The target is a DUF3024 domain-containing protein from Pseudomonadota.

Target sequence: MKWTNWILIQVDRLLPARRITIVEADTPPQKLPRRNLVLAREDNEDWAVAFRCPCGCGKRLELLLIEEANPNWSINISKEGKPTLHPSVWLKGGCKSHFWLRNGKIIWV

Starting nanobody sequence: QLQLVESGGGLVQAGGSMRLSCAASRMLTYFEVGWHRQAPGKQRELVAKIYRTDTDYADSVKGRFTISRDNTKNTVYLQMNSLKVEDTAVYYCAAKVYGQPTLYWGQGTQVTVSS

In silico complex, binder last:
């Protein structure tokens, strides 16, 4: 990990918790917010959540919430709009980031 | 969980046409959907598949069969034209999340082509 990425991770700990926006669609939009997440929900079903990788690499992460996918995730949203993902996110390529998202905060493994 | 129900099979004379339907219990946006067939005593073979707008066909059916989807009905179709006796089989709808190996199968529908 570059020292510049380490600095960005430390700065992120001081920033406000990430929030989530729900869109009425079966896929998240192509254009994403800088830090926040977008959840695609349609017909009372959660399909996917998308956000930029918290490591700072800029990669779009699109995580499937449907049970048919492997891997898949579940999401819980607090009253304040702070998301929690289960399980952790572990990228096997690229930046190889490994983190939990809990109440809008990134917890690095 | 994704459930698939085939319909539209039956008896048809050679040279005729038939349209099979595969109704899904949920939206198919992230799924690749295929039609497979199994003739008596033969192994099940892929006939056609569709993901979004991309289609692919087995050589034995190119030019005669067309796969399509209607996202508003969560349904995938197989239009079969110029049918041959050799097309006689049980036709199965199958779907998987694109890029992943696990297939979800329907029950099958019989297509019988008489000469």
């Amino acid at each position: 990990m570059k020292w510049t990425n380490w600095i960005l991770i430390q700065v992120d700990r001081l920033l406000p918790a990430r929030r989530i926006t729900i869109v009425e669609a079966d896929t998240p939009p192509q254009k994403l917010p800088r830090r926040n997440l977008v959840l695609a929900r349609e017909d009372n079903e959660d399909w996917a959540v998308a956000f930029r990788c918290p490591c700072g690499c800029g990669k779009r992460l699109e995580l499937l919430l449907i049970e048919e996918a492997n891997p898949n995730w579940s999401i819980n949203i607090s009253k304040e709009g702070k998301p929690t993902l289960h399980p952790s996110v572990w990228l096997k390529g690229g930046c190889k980031s490994h983190f939990w998202l809990r109440n809008g905060k990134i917890i690095w493994v | 969980q994704l459930q698939l129900v085939e319909s539209g099979g039956g008896l048809v004379q050679a040279g005729g046409s038939m349209r099979l339907s595969c109704a899904a219990s949920r939206m198919l946006t992230y799924f690749e959907v295929g039609w497979h067939r199994q003739a008596p005593g033969k192994q099940r073979e892929l006939v056609a598949k569709i993901y979004r707008t991309d289609t692919d066909y087995a050589d034995s059916v190119k030019g005669r069969f067309t796969i399509s989807r209607d996202n508003t009905k969560n349904t995938v179709y197989l239009q079969m034209n110029s049918l041959k006796v050799e097309d006689t089989a049980v036709y199965y709808c199958a779907a998987k999340v694109y890029g992943q190996p696990t297939l979800y199968w329907g029950q099958g529908t019989q297509v019988t082509v008489s000469s």

All structures, and the effects of mutations inferred from them, were computed rather than measured.

## Variant 1: R26->T

The predicted binding outlook for R26->T, in CDR1, was negative. The arginine had formed salt bridges with target E45 and E68 and lain against W47, I66 and E68. Threonine, short and uncharged, managed only a hydrogen bond to E45.

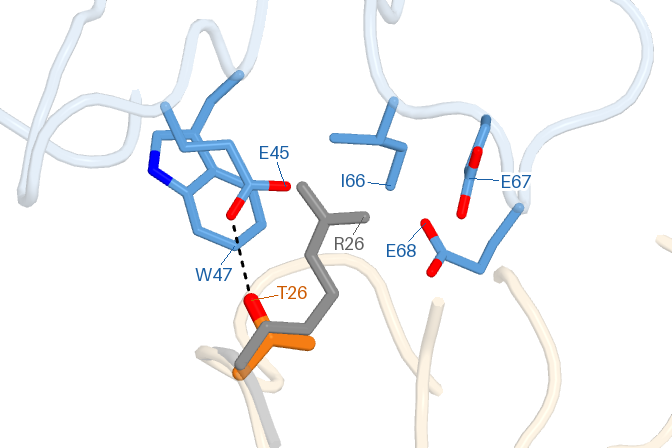
R26->T, with the old side chain in gray, the new one in orange, and target residues including E45, W47 and E68 in blue. Only one of the repeated predictions is pictured each time, with dashes for its possible hydrogen bonds; the description keeps to bonds found in a majority of the models.

## Variant 2: Y30->F

The Y30->F variant, also in CDR1, lost predicted affinity. Tyrosine had rested against target T27, A48 and L64 and hydrogen-bonded to E62. Phenylalanine could not be placed reliably, but it lacks only the hydroxyl, which suggests that the bond mattered.

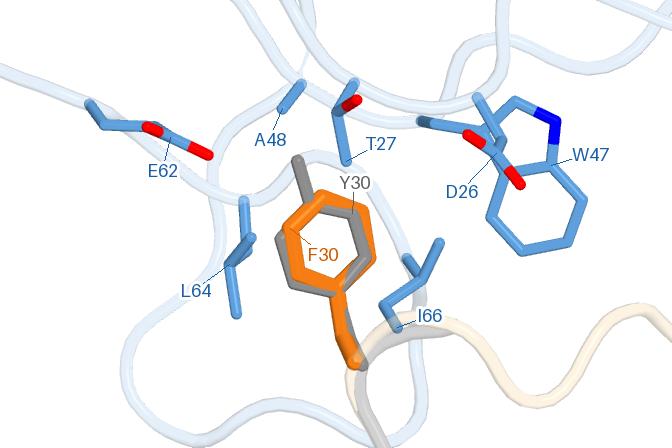
Y30->F beside target T27, A48, E62 and L64.

## Variant 3: M27->N and P101->T

Together, M27->N in CDR1 and P101->T in CDR3 tightened the modelled hold on the target, and this variant became the current lead. Methionine had touched target D26, E42 and W47; asparagine kept W47 and hydrogen-bonded to D26. Neither residue at binder position 101 made a lasting target contact, but the pair's effects could not be separated.

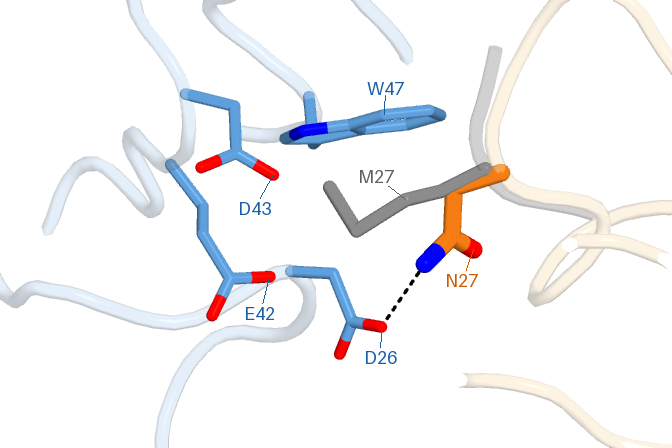
M27->N near target D26, E42 and W47.

## Variant 4: T29->M

T29->M, in CDR1, was expected to leave the nanobody less able to bind than the current lead. Methionine lay against target D26 and T27 but gave up threonine's hydrogen bond to D26, apparently a poor trade beside a carboxylate.

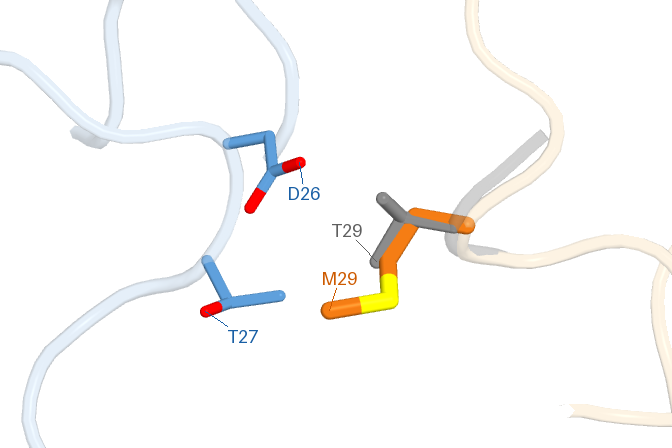
T29->M with target D26 and T27.

## Variant 5: Q100->I and Y104->N

For Q100->I with Y104->N, both in CDR3, the computed binding outlook was strongly negative. Glutamine had contacted target A69 and N70 and hydrogen-bonded to the N70 backbone, while tyrosine leaned on target E68. Neither replacement could be located with confidence. Isoleucine's side chain cannot hydrogen-bond and asparagine has no ring, so either could have contributed.

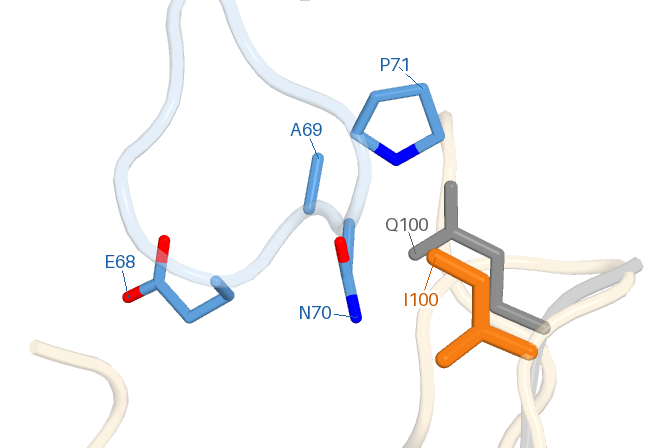
Q100->I alongside target E68, A69, N70 and P71.

## Variant 6: R26->E

The R26->E variant suffered a large loss of predicted affinity. Its geometry was uncertain, but it put a negative charge where arginine had paired with target E45 and E68. Repulsion would explain why it fared worse than neutral threonine had.

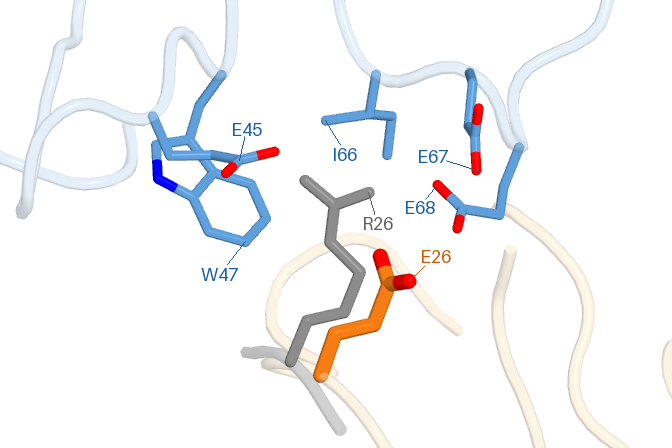
R26->E near target E45, W47 and E68.

## Variant 7: R26->K

R26->K made the modelled grip tighter and joined N27 and T101 in the current lead. Lysine kept the salt bridges to target E45 and E68 and packed against E45 and W47, no longer reaching I66. Positive charge thus seemed to be what this position needed, although the contacts did not explain lysine's advantage over arginine.

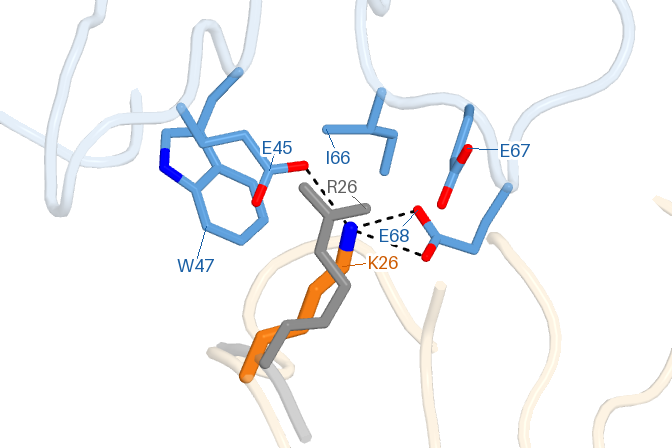
R26->K with target E45, W47, I66 and E68.

## Variant 8: Y30->F and V97->W

Combining Y30->F with V97->W, in CDR3, was expected to leave the nanobody far less able to bind. Neither new side chain had a trustworthy position. The hydroxyl that bonded to target E62 was gone again, and tryptophan may have been too bulky for valine's place against target E68 and A69.

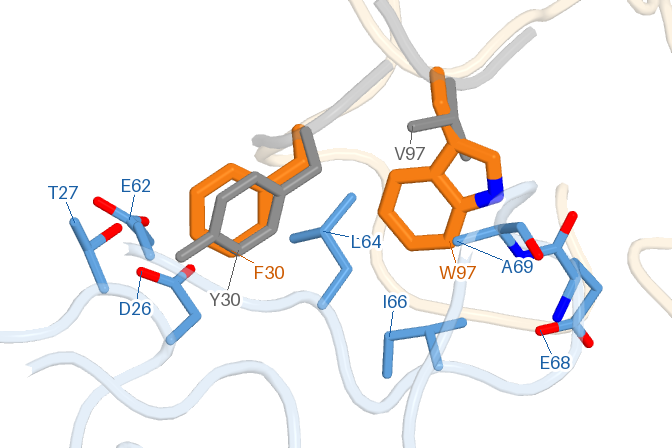
Y30->F and V97->W among target E62, L64, E68 and A69.

## Variant 9: Y104->A

The predicted outlook for binding with Y104->A was unfavorable. Tyrosine had rested on target E68, whereas alanine made no persistent contact, probably because a methyl group could not span the gap.

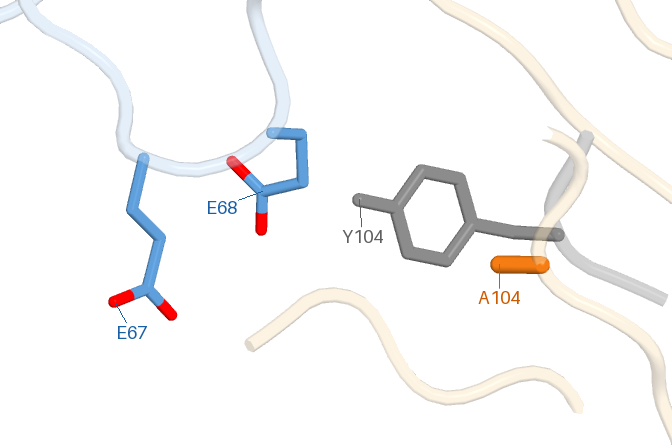
Y104->A beside target E67 and E68.

## Variant 10: V97->P

With V97->P, computed affinity fell sharply. Proline touched target E68 and A69 just as valine had, so the contacts offered no explanation. Its constrained backbone and missing amide hydrogen may have disturbed CDR3.

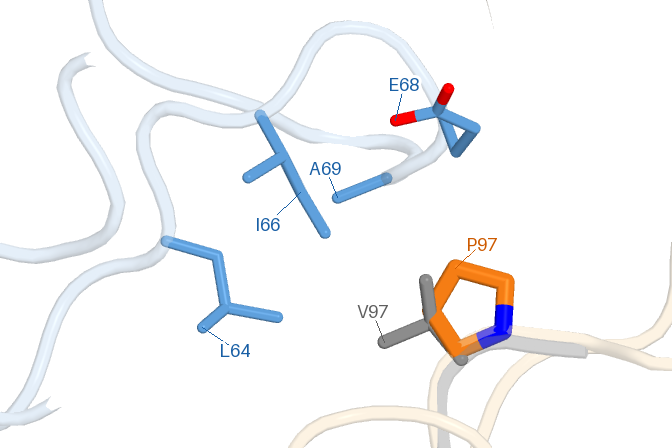
V97->P near target E68 and A69.

## Variant 11: K26->V and N27->M

K26->V with N27->M left the modelled hold much looser than the current lead's. The arrangement of both residues was uncertain. Valine could not replace lysine's salt bridges to target E45 and E68, and methionine lacked the amide that had bonded to target D26.

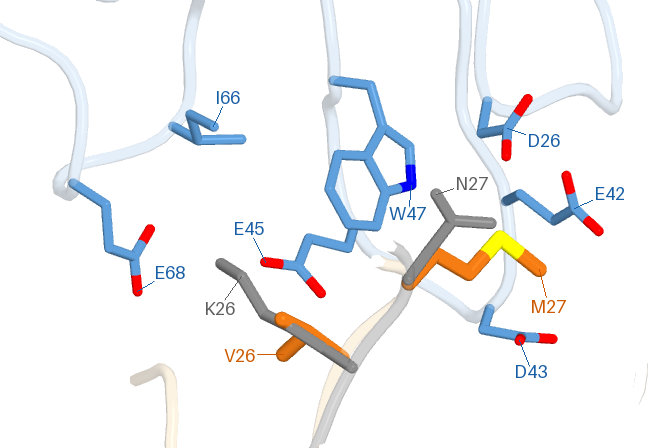
K26->V and N27->M with target D26, E45, W47 and E68.

## Variant 12: Y98->P

Y98->P, in CDR3, was predicted to make the nanobody much less capable of binding. Neither residue engaged the target consistently, so the effect was presumably indirect, perhaps a distortion of the loop that presents binder V97 and Q100.

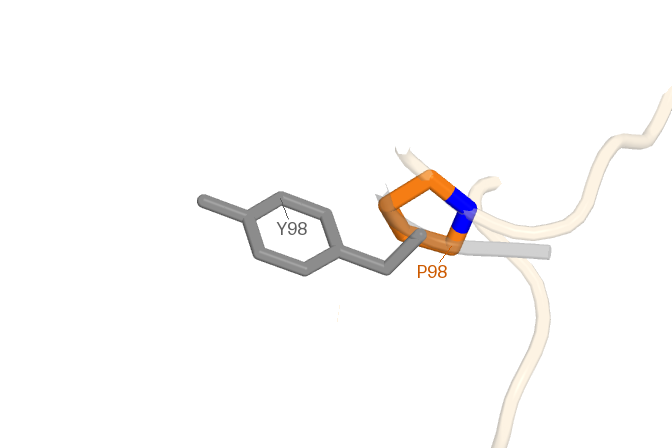
Y98->P, with no target residue close enough to be drawn.

## Variant 13: N27->M

For N27->M alone, the computed binding outlook was roughly neutral, and the current lead kept asparagine. Methionine lost the hydrogen bond to target D26 but added contact with E42, while binder K26 shifted its packing from target E45 to E68. This pointed to K26->V as the main liability in variant 11. It also raised the possibility that P101->T had helped in variant 3, though binder position 26 was then arginine.

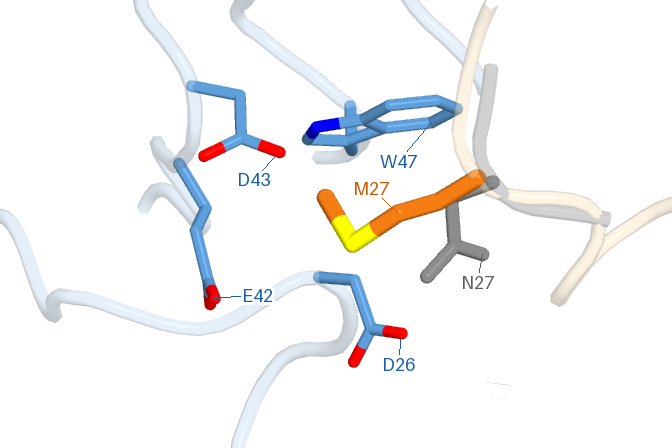
N27->M beside target D26, E42 and W47.

## Variant 14: Y30->W and V97->S

The variant carrying Y30->W and V97->S lost a great deal of predicted affinity. Neither residue could be positioned reliably. Tryptophan may have fitted poorly where tyrosine met target W47, E62 and L64, and serine would offer less nonpolar surface than valine to target E68 and A69.

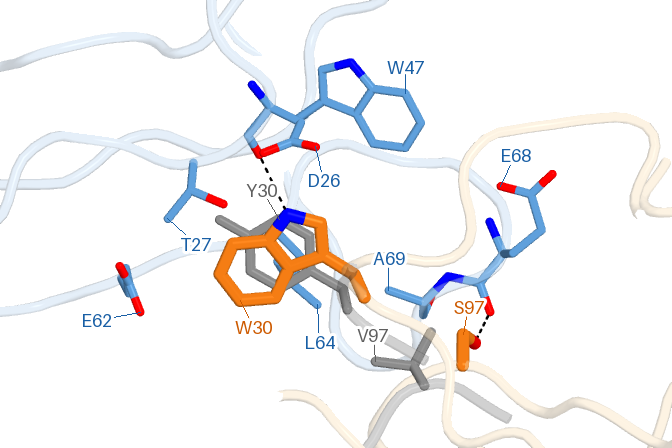
Y30->W and V97->S among target W47, E62, L64, E68 and A69.

## Variant 15: N27->H and F31->R

N27->H with F31->R, both in CDR1, greatly loosened the modelled grip. Asparagine had bonded to target D26, and phenylalanine had covered target I66 and E68. Where their replacements sat was unclear, and this variant alone could not apportion the loss.

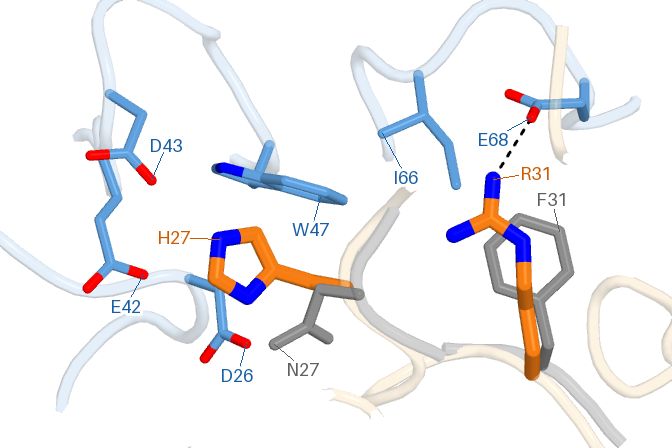
N27->H and F31->R near target D26, W47, I66 and E68.

## Variant 16: N27->H

N27->H alone was expected to leave the nanobody better able to bind, and it entered the current lead. Histidine kept asparagine's hydrogen bond to target D26 and its packing against D26 and W47, adding a hydrogen bond to D43 and contact with E42. Binder K26 again moved its packing from target E45 to E68.

The imidazole seemed to combine methionine's reach with asparagine's polarity. The loss in variant 15 therefore probably came from F31->R, with arginine a poor substitute for an aromatic ring against target I66.

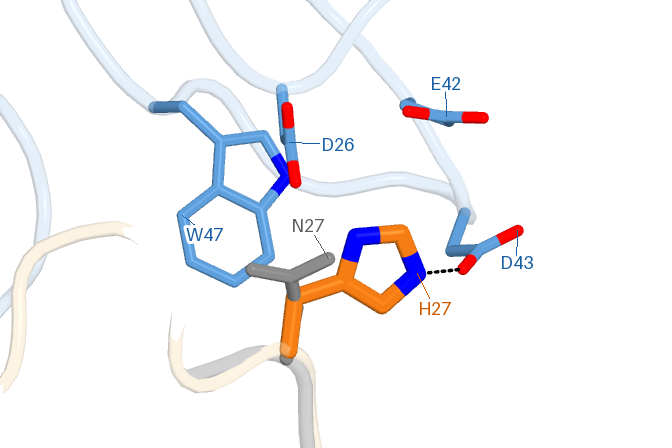
N27->H with target D26, E42, D43 and W47.

## What the target wants

The best design was variant 16, which carried R26->K, M27->H and P101->T relative to the start and was predicted to bind far better, with a confidently modelled interface.

Final sequence: QLQLVESGGGLVQAGGSMRLSCAASKHLTYFEVGWHRQAPGKQRELVAKIYRTDTDYADSVKGRFTISRDNTKNTVYLQMNSLKVEDTAVYYCAAKVYGQTTLYWGQGTQVTVSS

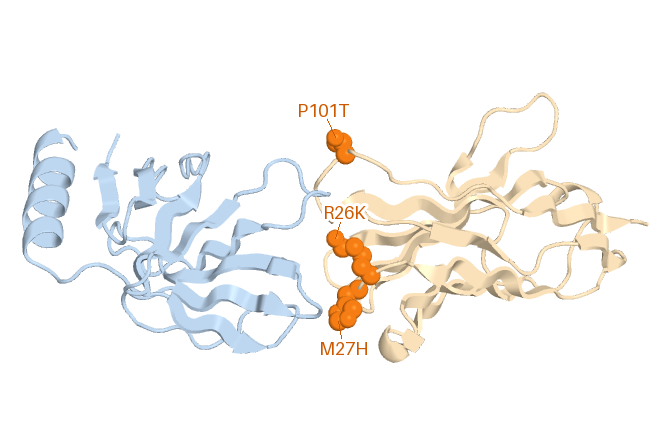
The final complex, with the target pale blue, the binder pale orange and the side chains that differ from the start as orange spheres.

Against this acidic surface, the predictions favor a positive charge at binder position 26, preferably lysine, to pair with target E45 and E68, and histidine at 27 to bond with target D26 and D43. Elsewhere in CDR1, they favor hydroxyls on T29 and Y30, for target D26 and E62 respectively, and probably the ring of binder F31 against target I66.

In CDR3, they favor V97 and the aromatic Y104 against target E68, which binder L2 also contacts from the framework. Binder Q100 supplies a hydrogen bond to the backbone of target N70, although neither it nor binder T101 was tested alone.

The predictions argue against a neutral or acidic residue at binder position 26, removing the hydroxyls at 29 and 30, truncating 104, and proline at 97 or 98. Nor do they reward positive charge everywhere: it suited position 26, but apparently not 31.